Shaping a two-helix binder against a diatom repeat protein

A tryptophan stood near the middle of the binding site, its broad ring surrounded by polar and charged loops. It belonged to the target, a BspA family leucine-rich repeat surface protein from Cylindrotheca closterium, possibly represented here by a single domain. All structures and binding effects below were predicted by computation, and none was measured.

Target sequence: MEDLLSYSPTFNEDISNWDVSSVTTMRSMFWGAELFNQDLSSWDVSSVTSMRSMFNSASAFDQDLTSWDVSSVTTTRSMFAEASSFNGDLSSWDVSSVTEMTWMFWLAESFNGDLSSWDVSSVTDMSAIFHEAASFNQNLCAWGLRIPNNADVSIPFVETNCLSTSQPNLTGTPPGPFCHVC

Starting sequence of the 65-residue minibinder: LEKQIKEFKLEVKFFIRKSKEYLKVVEETGLSAESIEMVDGVLSLSELNKFRKRLIKKSKKLLSQ

The two are predicted to dock like this:
Amino acid sequence: MEDLLSYSPTFNEDISNWDVSSVTTMRSMFWGAELFNQDLSSWDVSSVTSMRSMFNSASAFDQDLTSWDVSSVTTTRSMFAEASSFNGDLSSWDVSSVTEMTWMFWLAESFNGDLSSWDVSSVTDMSAIFHEAASFNQNLCAWGLRIPNNADVSIPFVETNCLSTSQPNLTGTPPGPFCHVC
Amino acid sequence: LEKQIKEFKLEVKFFIRKSKEYLKVVEETGLSAESIEMVDGVLSLSELNKFRKRLIKKSKKLLSQ
């Protein structure tokens, strides 16, 4: 499935009946699919390990992904970068295996999902995770208790709607800020 | 304006660091830009170029203030 529909700007067919249960990578699958907005909630993504750039520049995509089992995913790098319409609820996702979230919501201008419940303890790079996500404002202070002290947390909240856009200090008492003062 | 300039400097610092990491991978492996696109843990040339273009746009906006 890697790159299958990449740069298909007019593609918007109903693919909900596709059997993706054996797919291990969906890297860049809908990259640049600017009109794509089909319901994918029926997809069994439990075998997927990479969702890198899956919806990058899929500017019309805004579907319910709460049913997805992402527990095998190790990278969400750039997954929703420039997905300017996406504002799905991802709070139920088990991200405990993810090590790389770099740019996950870069320029995701409509996104404001509550991710405070995410187990980010395996993440070593979340740099720029919400960079220029202009609508994002969620209290992520619980992340400060989980993120490894050596993780890259550069510029995560610059150009967001966060109450504080300052750099997190992972060794502070308490660690933070994380979009809000902690 | 002072906050915007401070944050822009952090964005530039981020870009420089990620560019150096990319160049180190090129030096150590000799891989083409296309092959590095498949490597996890380092930004690709296409990702770096996209970010660089955003920085240039921001610098022009800040200078116009």
């Amino acid at each position: 499935m890697e790159d299958l529909l990449s740069y298909s700007p007019t593609f918007n067919e109903d693919i909900s009946n596709w059997d993706v249960s054996s797919v291990t990578t969906m890297r860049s699958m809908f990259w640049g699919a600017e009109l794509f907005n089909q319901d994918l909630s029926s997809w069994d993504v439990s075998s997927v390990t990479s969702m890198r750039s899956m919806f990058n520049s899929a500017s019309a995509f805004d579907q319910d992904l709460t049913s997805w089992d992402v527990s095998s995913v190790t990278t969400t790098r750039s997954m929703f970068a420039e997905a300017s319409s996406f504002n799905g609820d991802l709070s139920s996702w088990d991200v405990s295996s993810v090590t790389e979230m770099t740019w996950m919501f870069w320029l995701a201008e409509s996104f404001n999902g509550d991710l405070s419940s995410w187990d980010v303890s395996s993440v070593t790079d979340m740099s720029a995770i919400f960079h220029e996500a202009a609508s994002f404002n969620q209290n992520l202070c619980a992340w400060g208790l989980r993120i490894p002290n050596n993780a890259d947390v550069s510029i995560p909240f610059v150009e967001t709607n966060c109450l504080s856009t300052s750099q997190p200090n992972l060794t502070g008492t308490p660690p933070g800020p994380f979009c809000h003062v902690c | 304006l002072e906050k915007q300039i401070k944050e822009f400097k952090l964005e530039v610092k981020f870009f420089i660091r990620k560019s150096k990491e990319y160049l180190k991978v090129v030096e150590e492996t000799g891989l083409s830009a296309e092959s590095i696109e498949m490597v996890d843990g380092v930004l690709s040339l296409s990702e770096l170029n996209k970010f660089r273009k955003r920085l240039i746009k921001k610098s022009k906006k800040l200078l116009s203030q």

Each design made one or two swaps in the best binder so far, called the parent sequence, and was compared with it.

The first swap was E11S, in helix 1. The binder's Glu11 had hydrogen bonded to the target's His131 and rested against Val158, close to the negative Glu132. The swap was predicted to stabilize the complex and entered the parent sequence. Ser11 only grazed the target, so relief of charge repulsion probably outweighed the lost contacts.

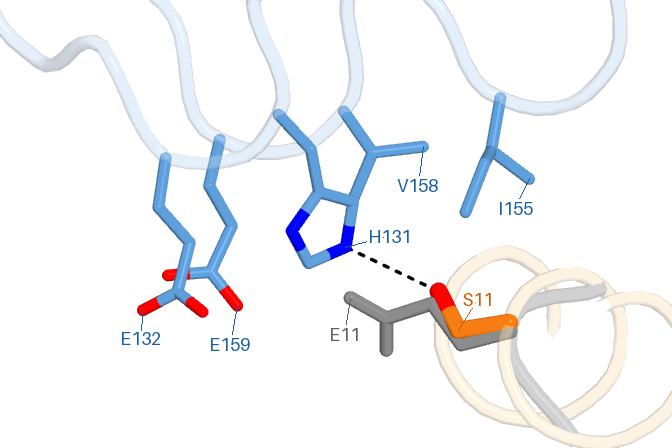
E11S near target His131, Glu132 and Val158, with the old side chain gray, the new one orange and target residues blue. In every panel, a dashed line is a polar contact in that particular model; the description keeps to bonds found in a majority of the models.

I36S changed a helix 2 isoleucine that had no lasting contact with the target. It was predicted to destabilize the complex and was dropped. The backbone of Ser36 hydrogen bonded to the target's Arg27, while the binder's Glu37 lost its own bond to that arginine, an exchange that did not clearly explain the result.

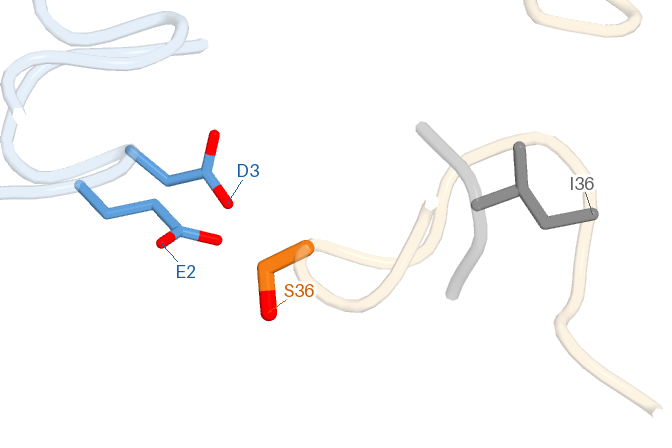
I36S near target Glu2 and Asp3, with the old binder overlaid on the new pose.

L43A shortened a helix 2 leucine that lay against the target's Trp103. A large destabilization was predicted, and the swap was discarded. No reliable binding arrangement emerged, perhaps because alanine was too small to fill the space beside the ring.

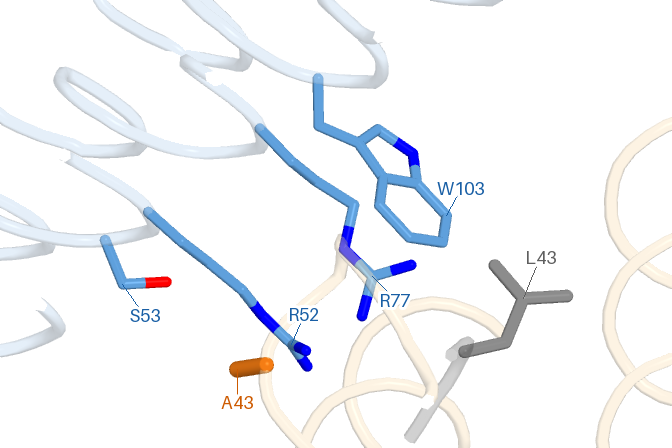
L43A overlaid on the parent pose, beside target Arg52, Arg77 and Trp103.

E47F replaced a helix 2 glutamate that formed salt bridges with the target's Arg52 and Arg77, hydrogen bonded to Ser78 and touched Trp103. The complex was predicted to be less stable, so Glu47 stayed. Phe47 lay against the target's Trp103 and Trp106, but aromatic packing apparently could not replace the charge pairing.

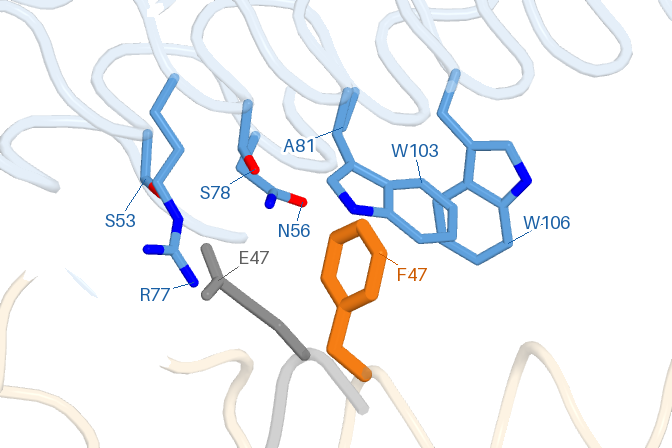
E47F among target Arg77, Ser78, Trp103 and Trp106.

In helix 1, R17K exchanged one positive residue for another. Arg17 had paired with the target's Asp152 and hydrogen bonded to Ser154. This design was predicted to destabilize the complex and was set aside. Lysine kept the salt bridge but lost the serine bond, suggesting that arginine's broad guanidinium group served both partners better.

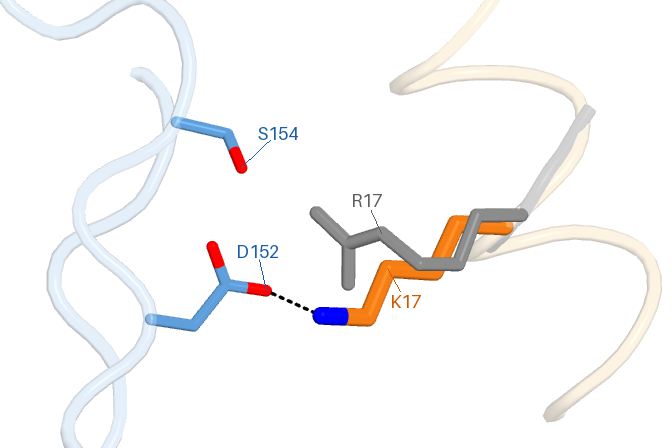
R17K beside target Asp152 and Ser154.

F14I removed a helix 1 ring nestled among the target's Trp103, Ser127, Ala128 and Ile155. It was predicted to destabilize the complex greatly and was not kept. Ile14 reached only Ser154 and Ile155 on the target, and the binder's Phe51 lost touch with target His131. The shorter, branched side chain probably left this patch underfilled.

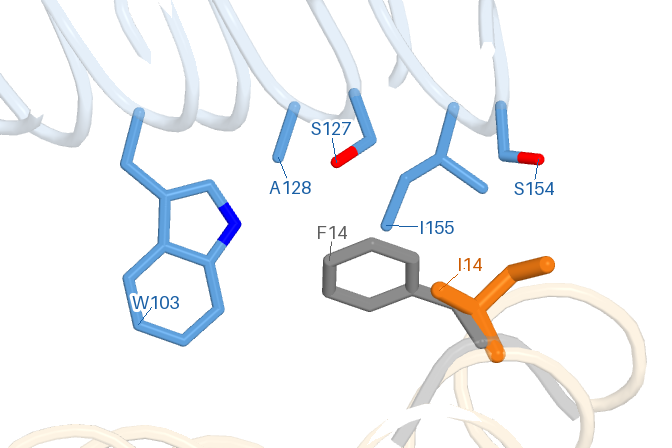
F14I among target Trp103, Ser127, Ala128, Ser154 and Ile155.

E7Y/R54Q altered both helices. Glu7 had touched the target's Val158 and hydrogen bonded to Thr165, while Arg54 had lain along Trp106 and Leu107 and paired with Glu132. The pair was predicted to destabilize the complex severely and was rejected. The binder had no dependable placement. Losing the salt bridge may have contributed, but neither swap was tested alone.

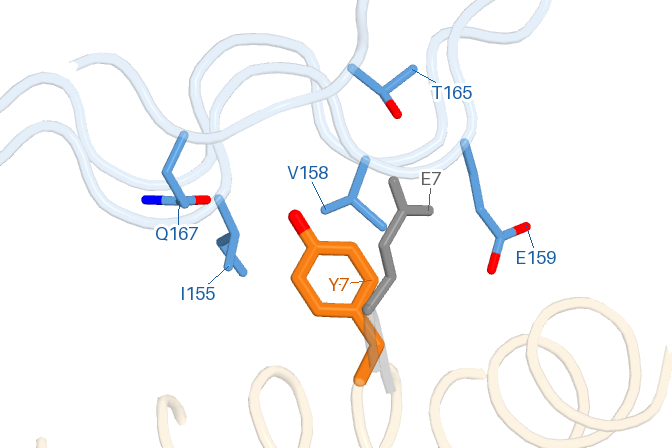
E7Y overlaid on the parent pose, near target Val158, Thr165 and Gln167.

F14L returned to the ring that sat between the target's Trp103 and Ile155. The prediction was a less stable complex, and Phe14 remained. Leu14 touched the target's Ser127, Ser154 and Ile155 but missed Trp103 and Ala128. It fared less poorly than isoleucine, yet hydrophobicity alone seemed insufficient without the ring's reach.

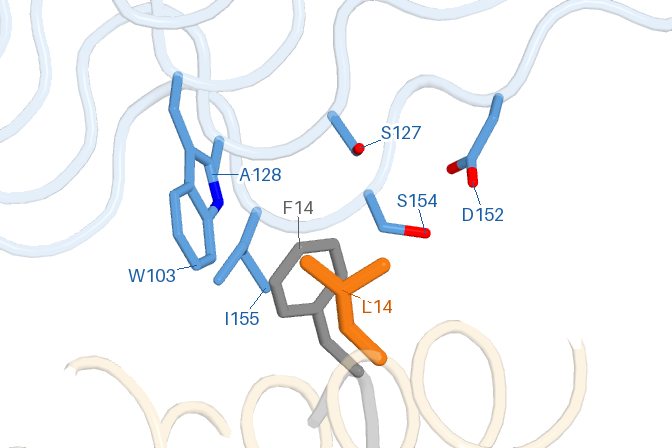
F14L among target Trp103, Ser127, Ala128, Ser154 and Ile155.

L10M/V42R changed Leu10, which rested on the target's Gln167, and Val42, whose backbone bonded to Arg77. Together the swaps were predicted to stabilize the complex, and both joined the parent sequence. Met10 settled against the target's Ile155, and the backbone of Arg42 bonded to Arg52. Flexible methionine may have suited the nonpolar isoleucine, though the credit could not be divided.

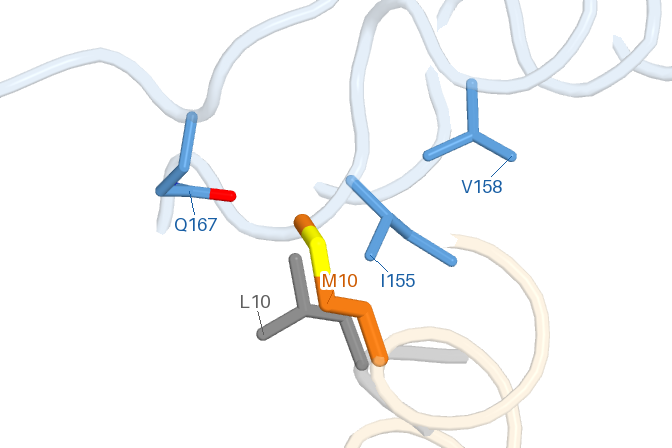
L10M near target Ile155, Val158 and Gln167.

K3N/K18H replaced two helix 1 lysines. Lys3 had only brushed the target's Thr165, whereas Lys18 formed salt bridges with Asp125 and Asp152. Strong destabilization was predicted, and both lysines stayed. No convincing bound arrangement was found. A shorter, mostly neutral histidine would pair poorly with the aspartates, although the swap at position 3 could also have mattered.

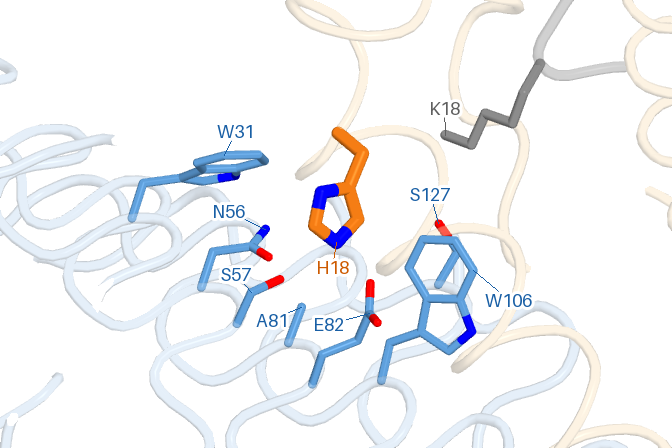
K18H overlaid on the parent pose, with target Trp31, Glu82, Trp106 and Ser127.

F14W enlarged the ring that touched the target's Trp103, Ser127, Ala128, Ser154 and Ile155. This was predicted to destabilize the complex, leaving the parent sequence unchanged. Trp14 kept most of that packing and added a hydrogen bond to target Ser127. The contacts offered no clear explanation, though the larger ring may have fitted less comfortably.

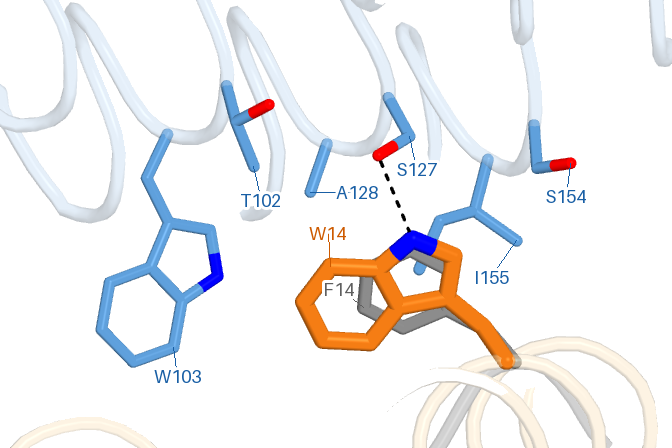
F14W among target Trp103, Ser127, Ala128 and Ile155.

In M10H/V39Y, the outgoing methionine had rested on the target's Ile155, and the valine's backbone had bonded to Arg52. The design was predicted to destabilize the complex sharply and was abandoned. His10 touched the target's Gln167 instead, and Tyr39 found no steady partner. The binder's Arg42 and Leu43 also lost their contacts with target Arg52 and Trp103, respectively, suggesting a disturbance of helix 2 that could not be assigned to either swap.

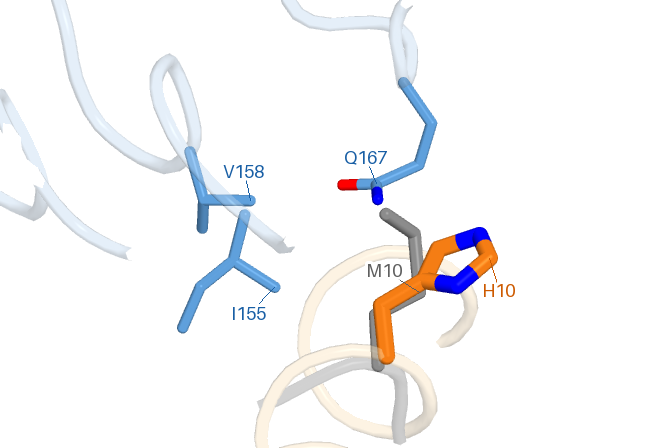
M10H near target Ile155, Val158 and Gln167.

M10Y/S11E replaced the methionine on the target's Ile155 and the serine that skimmed His131, Ile155 and Val158. Predicted stability fell, and neither swap was retained. Tyr10 lay against target Gln167 and Glu11 regained its bond to His131, but the binder's Lys58 lost its contacts with target His131 and Glu132. This agreed with the earlier preference for Ser11, without excluding an effect of tyrosine.

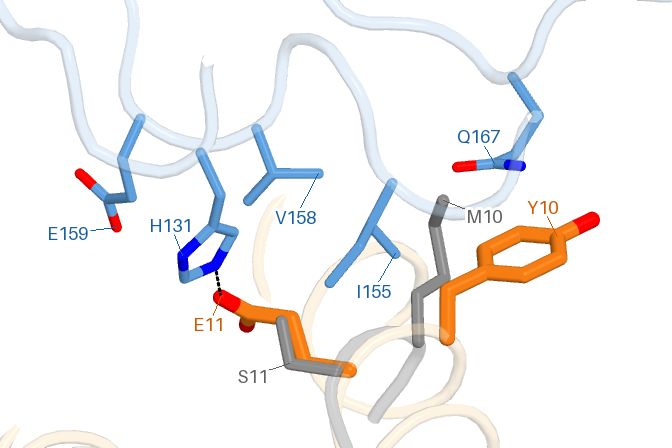
M10Y/S11E near target His131, Ile155, Val158 and Gln167.

I36S was then made in the parent sequence carrying Met10 and Arg42, where Ile36 still had no steady target contact. Here it was predicted to stabilize the complex and was adopted. Ser36 scarcely reached the target's Arg27, while the binder's Lys3, Met10 and Lys18 gained contacts with target Thr165, Gln167 and Trp103, respectively. The local contacts did not explain the reversal, which may have depended on the surrounding sequence.

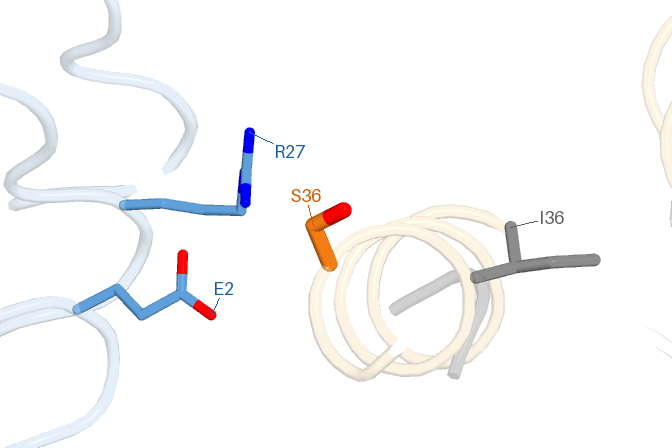
I36S near target Glu2 and Arg27, with the old binder overlaid on the new pose.

M10E/F14W changed two neighbors of the target's Ile155, with Met10 also touching Gln167 and Phe14 touching Trp103, Ser127 and Ala128. The combination was predicted to destabilize the complex and was dropped. Trp14 made broad contact, but Glu10 hardly met target Ile155, and the binder's Phe51 lost it. A charge probably suited that nonpolar surface poorly, although tryptophan had already been unfavorable alone.

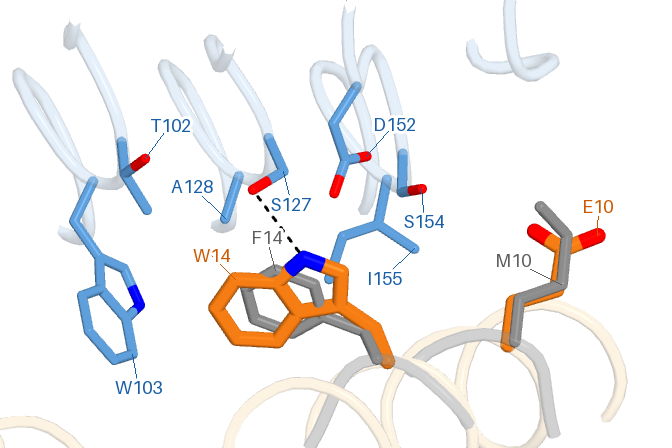
M10E/F14W near target Thr102, Trp103, Ser127 and Ile155.

F14E put an acid in place of the ring packed between the target's Trp103 and Ile155. It was predicted to make the complex far less stable, and Phe14 was retained. No trustworthy pose resulted. Glutamate probably sacrificed packing while bringing a negative charge near the target's Asp152.

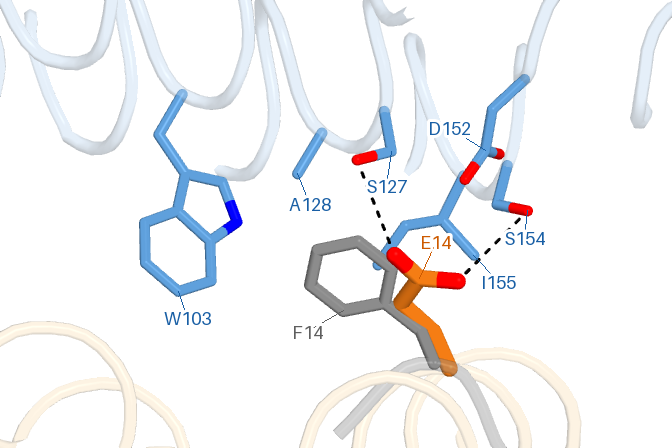
F14E overlaid on the parent pose, near target Trp103, Asp152 and Ile155.

E47Q neutralized the glutamate that paired with the target's Arg52 and Arg77 and contacted Ser78 and Trp103. Destabilization was predicted, so the swap was not kept. Gln47 preserved the Ser78 bond and tryptophan packing but formed no salt bridges. With a side chain so similar in shape, the missing charge was the likely cause, as with phenylalanine.

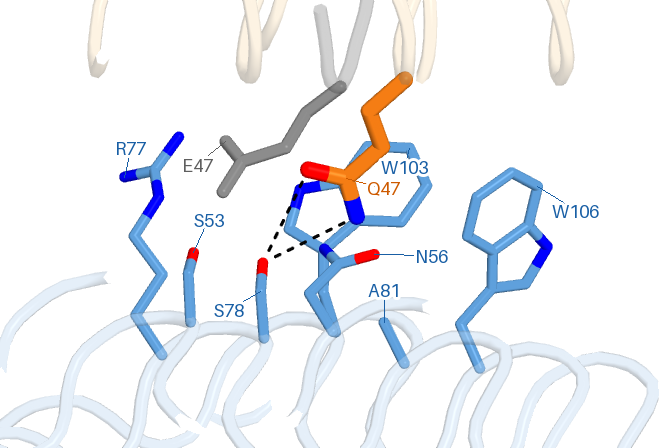
E47Q among target Arg77, Ser78, Trp103 and Trp106.

E34S/D40E changed a loop glutamate with no steady target contact and a helix 2 aspartate that paired with the target's Arg27 and Arg52. The design was predicted to stabilize the complex and became the parent sequence. Ser34 made no lasting contact either. Glu40 kept both salt bridges and added packing against Arg52, while the binder's Ser36 bonded to target Arg27. The longer acid may have fitted the arginines better, but its effect was not isolated.

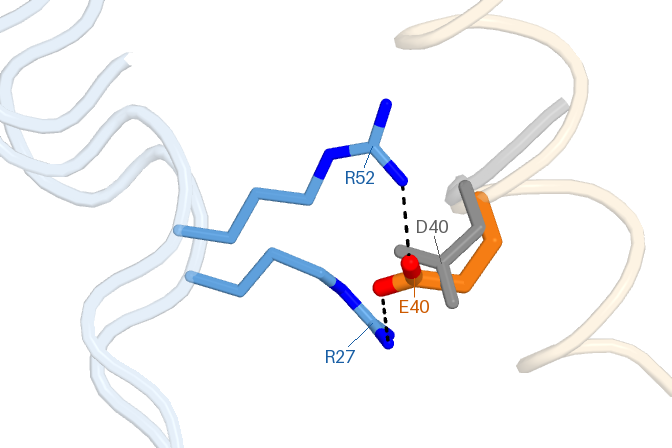
D40E beside target Arg27 and Arg52.

That design was the best overall. Carrying L10M/E11S/E34S/I36S/D40E/V42R, it had a confidently modelled interface and was predicted to form a far more stable complex than the starting binder.

Final sequence: LEKQIKEFKMSVKFFIRKSKEYLKVVEETGLSASSSEMVEGRLSLSELNKFRKRLIKKSKKLLSQ

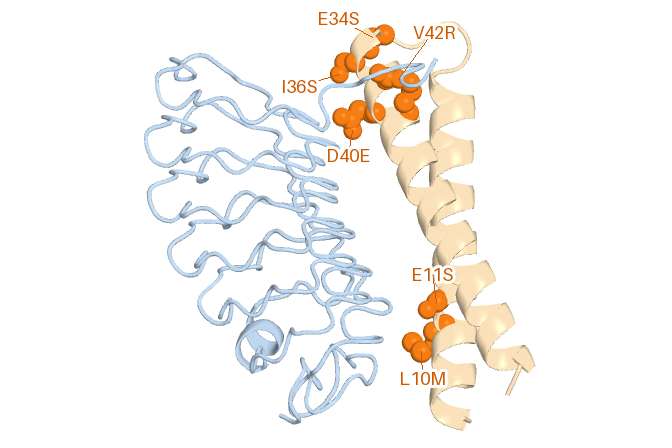
The whole final complex, with the target pale blue, the binder pale orange and side chains that differ from the start as orange spheres.

The predictions favored a hydrophobic center flanked by complementary charges. At binder position 14, phenylalanine suited the patch between the target's Trp103 and Ile155 better than any aliphatic, larger or acidic replacement tried. Leucine was strongly preferred to alanine at position 43, and the untested Phe51 also covered the center. Around it, the predictions favored glutamate at 47 for the target's Arg52 and Arg77, arginine at 17 for Asp152 and Ser154, and a small, neutral serine at 11 near Glu132.

Paired swaps gave less direct support for binder Met10, Glu40, Lys18 facing the target's aspartates, and Arg54 facing its Glu132, while the benefit of Ser36 varied with the parent sequence. The changes to avoid, by these predictions, were shrinking or charging the hydrophobic center, placing an acid beside the target's Glu132, and giving up salt bridges for extra packing.